Our target is a SirA family protein from unclassified Candidatus Arthromitus, possibly just one domain of it. Every structure and binding effect we discuss is predicted by computation, not measured at the bench.

The target sequence: MIELNLRGKNCPIPLVEMRKFINNNKNVDFKIILNNEASFTSIKKFLENNKINYSSNKTGSDFIFEVIFDGNEKLSKNNFQINNFTILVMSELFGNGENDFSKALMKSYFYALSESITLPSNIVFINSGVKLLIDENIIRNIDLLREKGVSIYYCGTCIDYYGIKDKVRTEEIINMYFIVDVLNNSDNVIRI

The starting design, a 64-residue minibinder: GEEADEISIKILRKILKILRKLMNETSNPKERRILLKIYRKAKKELRRAMRKYYERRERQRRSE

Predicted complex (target, then binder):
């Protein structure tokens, strides 16, 4: 049985990693080891909502799931809507608060967005917002959004300024004329 | 050419609007997955056409 050791990982990382495993390893039984109650609760809810058979055990500070697939699972919670709005990400900070806190809120924002039932047609990164594209947690959620049909674009001048061209997808680098067209053809623009 | 790229962008936007409506309205998961695949492909074609069109326009501005 394949084992996913997710000790030391804070919510929502364990749930995201388990969902990625399930998506990439269809009908493969596995074991998860956690050490926090919030992650335990979120995984339990996910498995029950999708009618995935599991057993769970708490031993000391460890929470353990054994997940068994029998073919009756409902893994198709992909009922989301794509609407013609754009999210313009102008900063690596979510809001005007302290840096560490505002960066943590941005990670939380992208996680929640990746699970939203209402998704934008586009997400455009400009200014210091492009710095988010080198964060592994944010990249994982952006990948999920791409799979759901969300277009991801970033300002080429900004990518050059921050020196991260070798860390992003070349085909998603766009110029300001392109950005203006995307924004002006959106029914609504959310700025963060 | 530039006119062909601009026409392609307009057509692809109309197609994407129709595809979004169809995906948002369907209750059939199999149909939705097929529509999403077509939608993602159309989004990639739009990106390609727009990058070509607006990169040309930027080059023209710099040469002025």
């Amino acid at each position: 049985m394949i084992e996913l050791n997710l000790r030391g990982k804070n919510c929502p990382i364990p749930l995201v990693e388990m969902r990625k495993f399930i998506n990439n390893n269809k009908n493969v039984d596995f074991k998860i080891i956690l050490n926090n109650e919030a992650s335990f609760t979120s995984i339990k809810k996910f498995l029950e909502n999708n009618k995935i058979n599991y057993s769970s055990n708490k031993t000391g500070s460890d929470f353990i799931f054994e997940v068994i697939f029998d073919g009756n699972e409902k893994l198709s919670k992909n009922n989301f809507q794509i609407n013609n709005f754009t999210i313009l990400v102008m900063s690596e900070l979510f809001g005007n608060g302290e840096n560490d806190f505002s960066k943590a809120l941005m990670k939380s924002y992208f996680y929640a967005l990746s699970e939203s039932i209402t998704l934008p047609s586009n997400i455009v990164f400009i200014n210091s917002g492009v710095k988010l594209l080198i964060d592994e947690n944010i990249i994982r959620n952006i990948d999920l959004l791409r799979e759901k049909g969300v277009s991801i674009y970033y300002c080429g001048t900004c990518i050059d300024y921050y020196g991260i061209k070798d860390k992003v997808r070349t085909e998603e680098i766009i110029n300001m004329y392109f950005i203006v067209d995307v924004l002006n053809n959106s029914d609504n623009v959310i700025r963060i | 050419g530039e006119e062909a790229d601009e026409i392609s962008i307009k057509i692809l936007r109309k197609i994407l609007k129709i595809l979004r409506k169809l995906m948002n309205e369907t209750s059939n998961p199999k149909e939705r997955r097929i529509l999403l695949k077509i939608y993602r492909k159309a989004k990639k074609e739009l990106r390609r056409a727009m990058r070509k069109y607006y990169e040309r326009r930027e080059r023209q501005r710099r040469s002025e």

The binder rests two helices on the target. On the first, Arg13 forms a salt bridge with the target's Asp181, while Arg20, Met23 and Asn24 gather around its Ile82. The second runs from the target's Phe80, past Lys148 and Ser151, to Tyr177 and Phe178. Each step mutates the parent sequence, our best design so far.

## Step 1: positions 54 and 55

We begin with Tyr54→Lys and Glu55→Tyr, which are predicted to weaken binding greatly. In the parent, Tyr54 lies against the target's Tyr177, Phe178 and Asp181 and hydrogen-bonds to Asp181; Glu55 only grazes Asn175. The variant cannot be placed reliably, so blaming the lost ring is an inference.

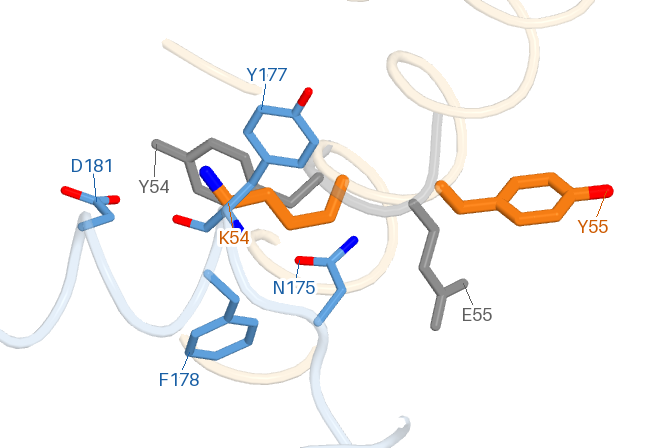
Tyr54→Lys and Glu55→Tyr laid onto the parent's pose near target Asn175, Tyr177, Phe178 and Asp181, with old side chains gray, new ones orange and target residues blue. The close-ups each come from a single predicted structure, whose polar contacts are dashed; the text goes by what most predictions agree on, which may be fewer bonds.

## Step 2: positions 57 and 61

Arg57→Lys with Arg61→Trp is predicted to strengthen binding. The contacts don't explain why: Lys57 loses a marginal touch on the target's Tyr177, Trp61 merely brushes that ring where arginine packed and hydrogen-bonded, and the binder's Glu58 loses its hydrogen bond to Asn175. Both mutations join the parent sequence.

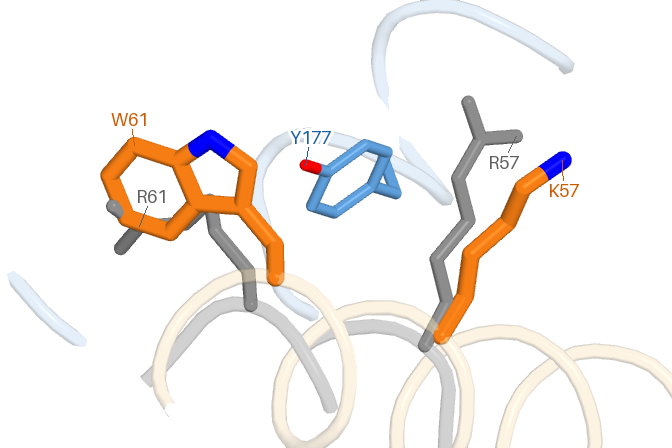
Arg61→Trp and Arg57→Lys beside target Tyr177.

## Step 3: position 27

Ser27→Asp is predicted to be neutral. Neither side chain makes lasting contact with the target from this loop, so we keep serine.

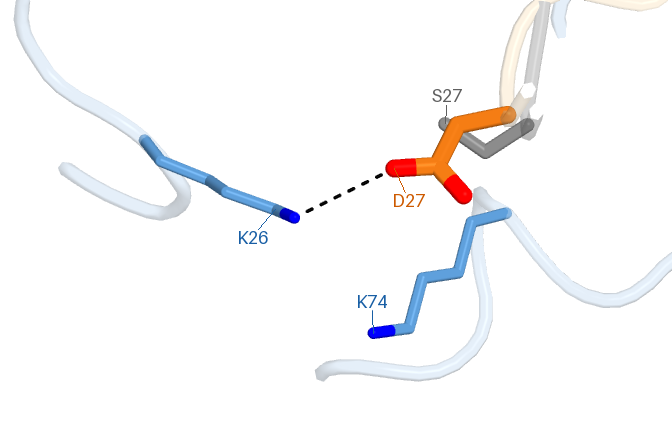
Ser27→Asp near target Lys26 and Lys74, with the old binder laid onto the new pose.

## Step 4: positions 43 and 61

With Lys43→Tyr and Trp61→Phe, the design is far less likely to bind, by the model. Lys43 hydrogen-bonds to the target's Ser121, Asn122 and Ser151; tyrosine keeps only the bond to Asn122, though it still lies against Ser151. Phe61 skims Tyr177 as tryptophan did, so suspicion falls on the diminished polar network.

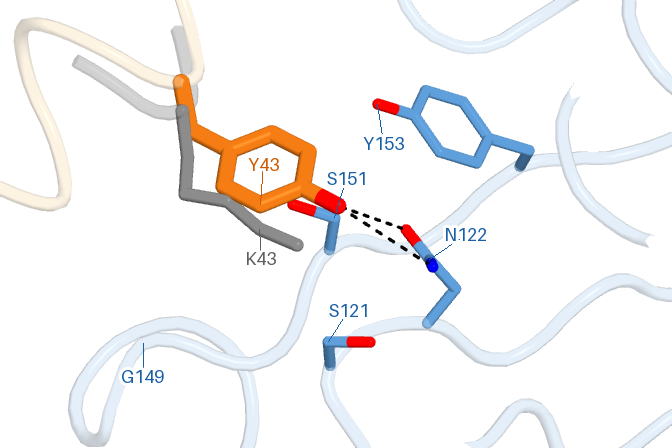
Lys43→Tyr among target Ser121, Asn122, Ser151 and Tyr153.

## Step 5: position 23

Met23→Phe is predicted to be beneficial. Methionine rests on the target's Ile82, whereas phenylalanine reaches Phe80 too, and the binder's Arg20 gains contact with Asn83. The broad ring probably covers this hydrophobic patch better. We carry Phe23 forward.

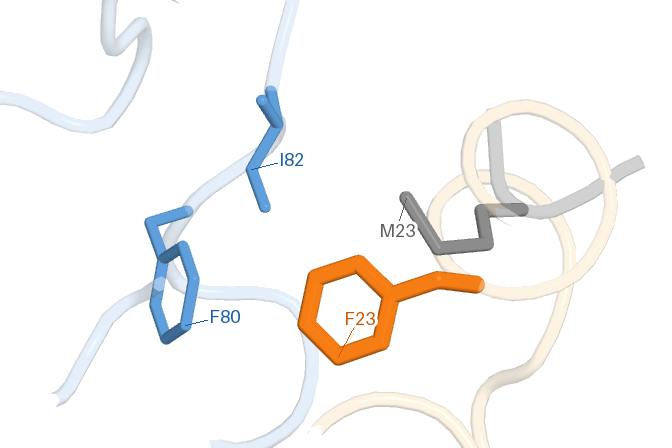
Met23→Phe beside target Phe80 and Ile82.

## Step 6: positions 13 and 23

Together, Arg13→Asp and Phe23→Tyr are predicted to weaken binding. Tyrosine keeps the packing on the target's Phe80 and Ile82, but Asp13 gives up the salt bridge to Asp181 and the contact with Asn185. The charge reversal is the likelier cause, though the added hydroxyl may contribute.

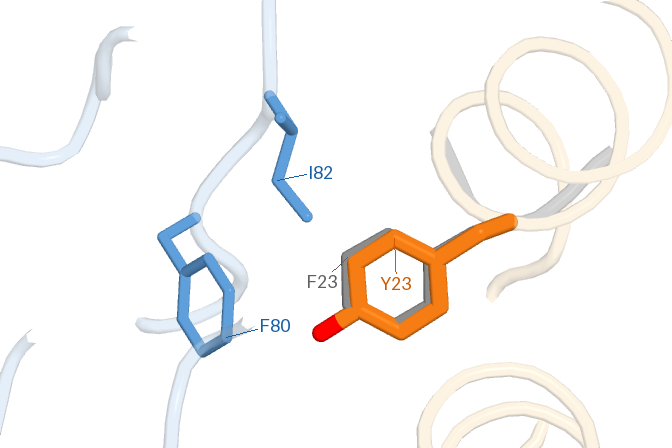
Phe23→Tyr beside target Phe80 and Ile82.

## Step 7: position 32

Arg32→Met leaves predicted binding about where it was. A hydrogen bond to the backbone of the target's Phe80 gives way to packing on Asn79, so that bond appears dispensable. The parent stands.

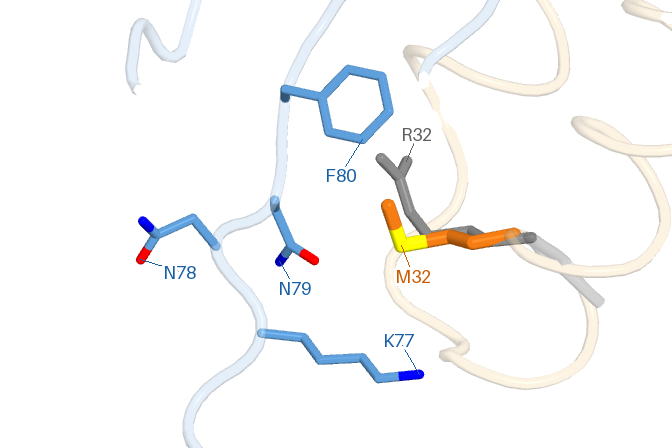
Arg32→Met near target Asn79 and Phe80.

## Step 8: position 29

The model finds Pro29→Glu neutral. Glutamate reaches the target's Ser76, where proline had no regular partner, but the contact brings no evident benefit.

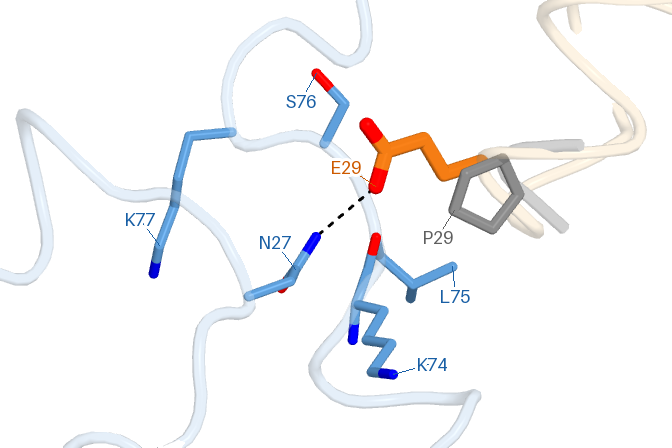
Pro29→Glu near target Lys74, Leu75 and Ser76.

## Step 9: positions 29 and 55

Pro29→Leu with Glu55→Leu makes little difference to predicted binding. Leu29 settles against the target's Glu73, Leu75 and Asn78, while Leu55, like glutamate, scarcely meets Asn175. Extra contact at the rim need not improve a design, and we keep neither mutation.

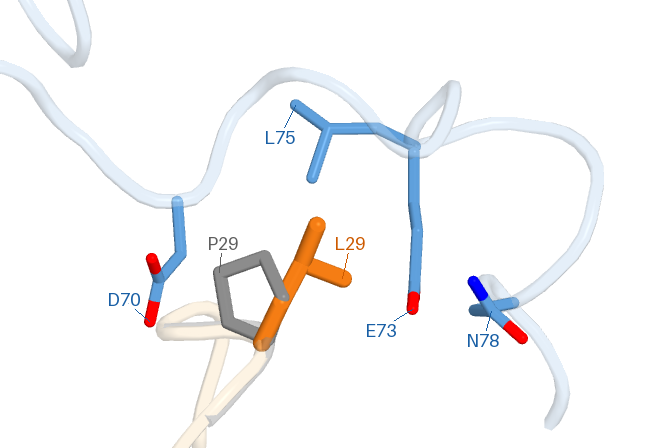
Pro29→Leu near target Glu73, Leu75 and Asn78, with the old binder laid onto the new pose.

## Step 10: positions 40 and 54

Arg40→Lys and Tyr54→Trp are predicted to be neutral as a pair. Lys40 trades a hydrogen bond to the target's Arg146 backbone for a salt bridge and backbone bond with Glu147. Trp54 loses the hydrogen bond to Asp181 but preserves the packing, suggesting that the ring matters more than the hydroxyl. The parent is unchanged.

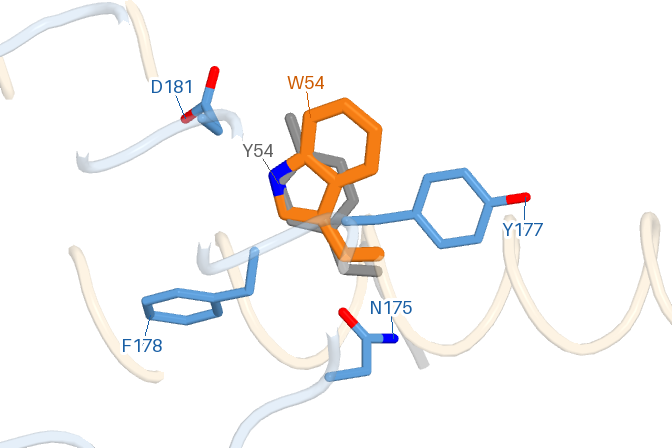
Tyr54→Trp against target Tyr177, Phe178 and Asp181.

## Step 11: positions 43 and 58

Lys43→Met plus Glu58→Gln makes binding less likely, by the model. Gln58 sits against the target's Asn175 and Tyr177 just as glutamate does. Methionine has lysine's slender shape without its amino group, and the hydrogen bonds at 43 vanish, plausibly explaining the decline.

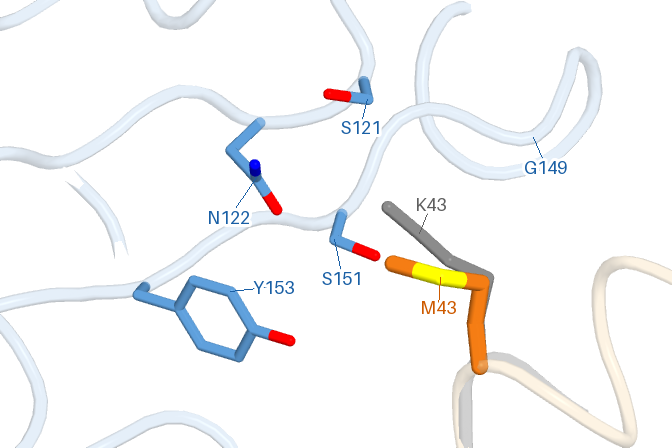
Lys43→Met among target Ser121, Asn122, Ser151 and Tyr153.

## Step 12: positions 36 and 54

For Leu36→Ile with Tyr54→Trp, predicted binding holds roughly level. Isoleucine takes over leucine's contact with the target's Lys148, and tryptophan again covers Tyr177, Phe178 and Asp181. Both seem tolerated, but neither is adopted.

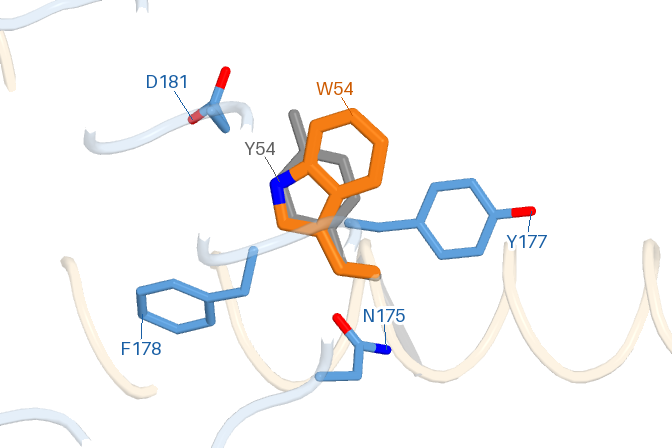
Tyr54→Trp near target Tyr177, Phe178 and Asp181, with the old binder laid onto the new pose.

## Step 13: positions 32 and 50

Arg32→Tyr and Met50→Val are predicted to be strongly deleterious. Tyr32 packs against the target's Phe80 instead of bonding to its backbone. Val50 still meets Phe178 and Asp181, but contacts shift around the binder's Arg40 and Arg51. Since methionine at 32 was tolerated, the lost bond is an unlikely explanation; either the bulky ring or the short, branched valine could be responsible.

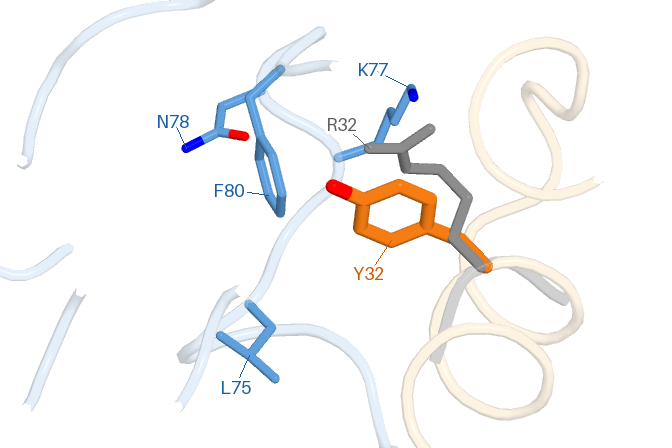
Arg32→Tyr near target Asn78 and Phe80, with the old binder laid onto the new pose.

## Step 14: positions 24 and 43

The model expects Asn24→His with Lys43→Glu to weaken binding. His24 hydrogen-bonds to the target's Gln81 in place of the Ile82 backbone, and the binder's Phe23 slips off Ile82. Glu43 bonds to Ser151 and Tyr153 but abandons Ser121 and Asn122, perhaps because a carboxylate cannot donate hydrogen bonds as lysine does. Either mutation could contribute.

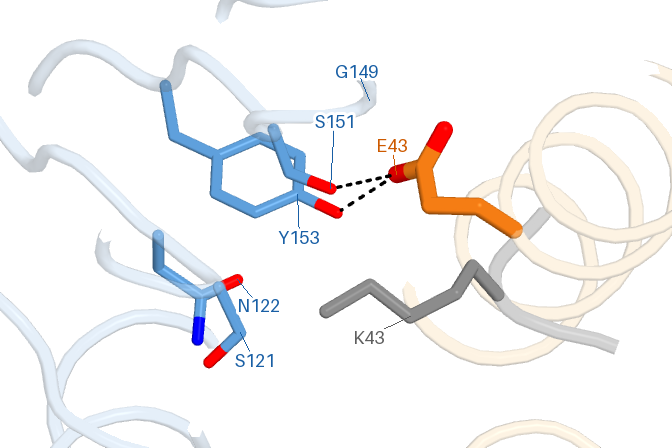
Lys43→Glu among target Ser121, Asn122, Ser151 and Tyr153.

## Step 15: positions 29 and 36

Pro29→Ala with Leu36→Glu is predicted to weaken binding sharply. Ala29, like proline, stays clear of the target. Glu36 loses leucine's packing on the target's Lys148 and makes only glancing contacts, with no salt bridge. Given the earlier tolerance at 29, the probable cause is a charge where a hydrophobic side chain fitted.

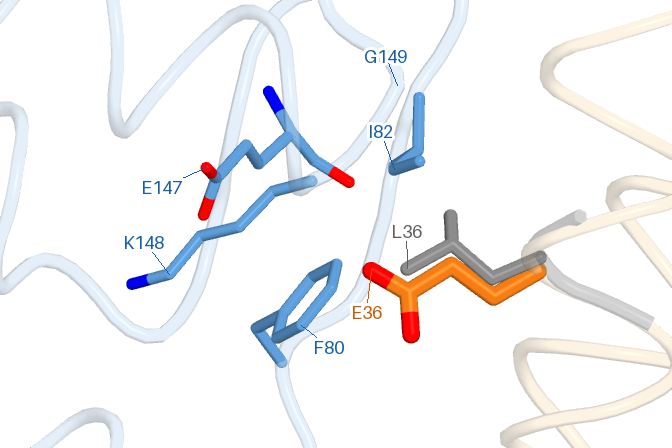
Leu36→Glu near target Phe80, Glu147 and Lys148.

## Step 16: positions 27 and 50

Ser27→Asp with Met50→Ile is predicted to be deleterious. Asp27 just brushes the target's Asn79 and was neutral alone on an earlier parent, which points to position 50. Isoleucine keeps contact with Phe178 but loses Asp181, and the binder's Arg51 rearranges. Branching near the backbone, as in valine, may fit less well than flexible methionine.

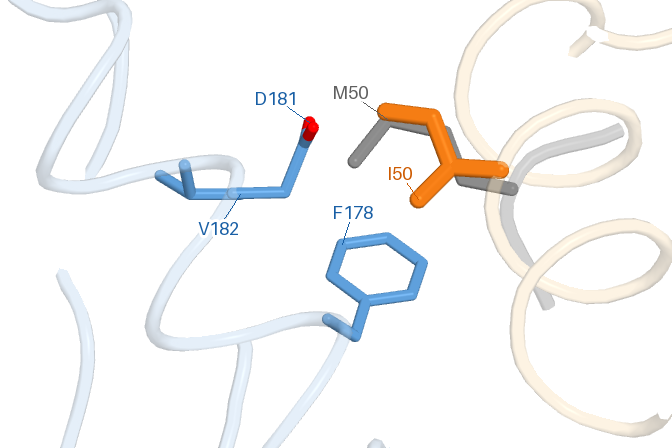
Met50→Ile beside target Phe178, Asp181 and Val182.

## Where we arrive

The best design comes from step 5 and carries Met23→Phe, Arg57→Lys and Arg61→Trp. Its interface is confidently modelled, and it is predicted to bind better than the start.

Its sequence: GEEADEISIKILRKILKILRKLFNETSNPKERRILLKIYRKAKKELRRAMRKYYERKERQWRSE

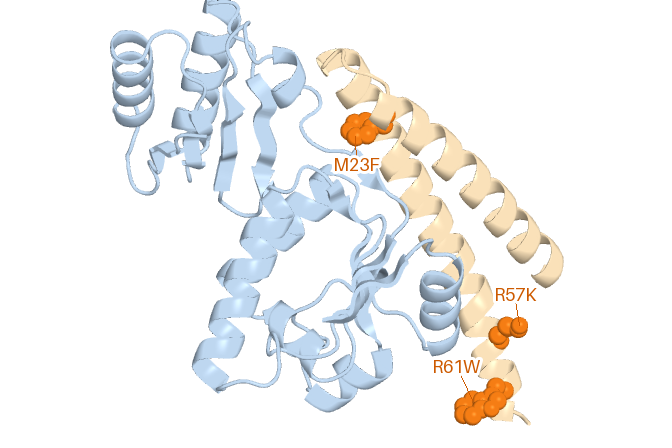
The final complex, with the target pale blue, the binder pale orange and side chains that differ from the start as orange spheres.

So what does this target want? The clearest predicted preference is for phenylalanine at binder position 23, over the target's Phe80 and Ile82. Paired mutations make the other lessons less certain. The predictions favor lysine at 43 for the polar cluster of Ser121, Asn122 and Ser151, and leucine or isoleucine at 36 against Lys148. Around the target's Phe178 and Asp181, they favor methionine at 50, tyrosine or tryptophan at 54, and arginine at 13 for the salt bridge. Lys57 and Trp61 are favored together, for unclear reasons, while 27 and 29 look permissive.

They argue against acids at 13 and 36, replacing Lys43, valine or isoleucine at 50, and giving up the aromatic ring at 54.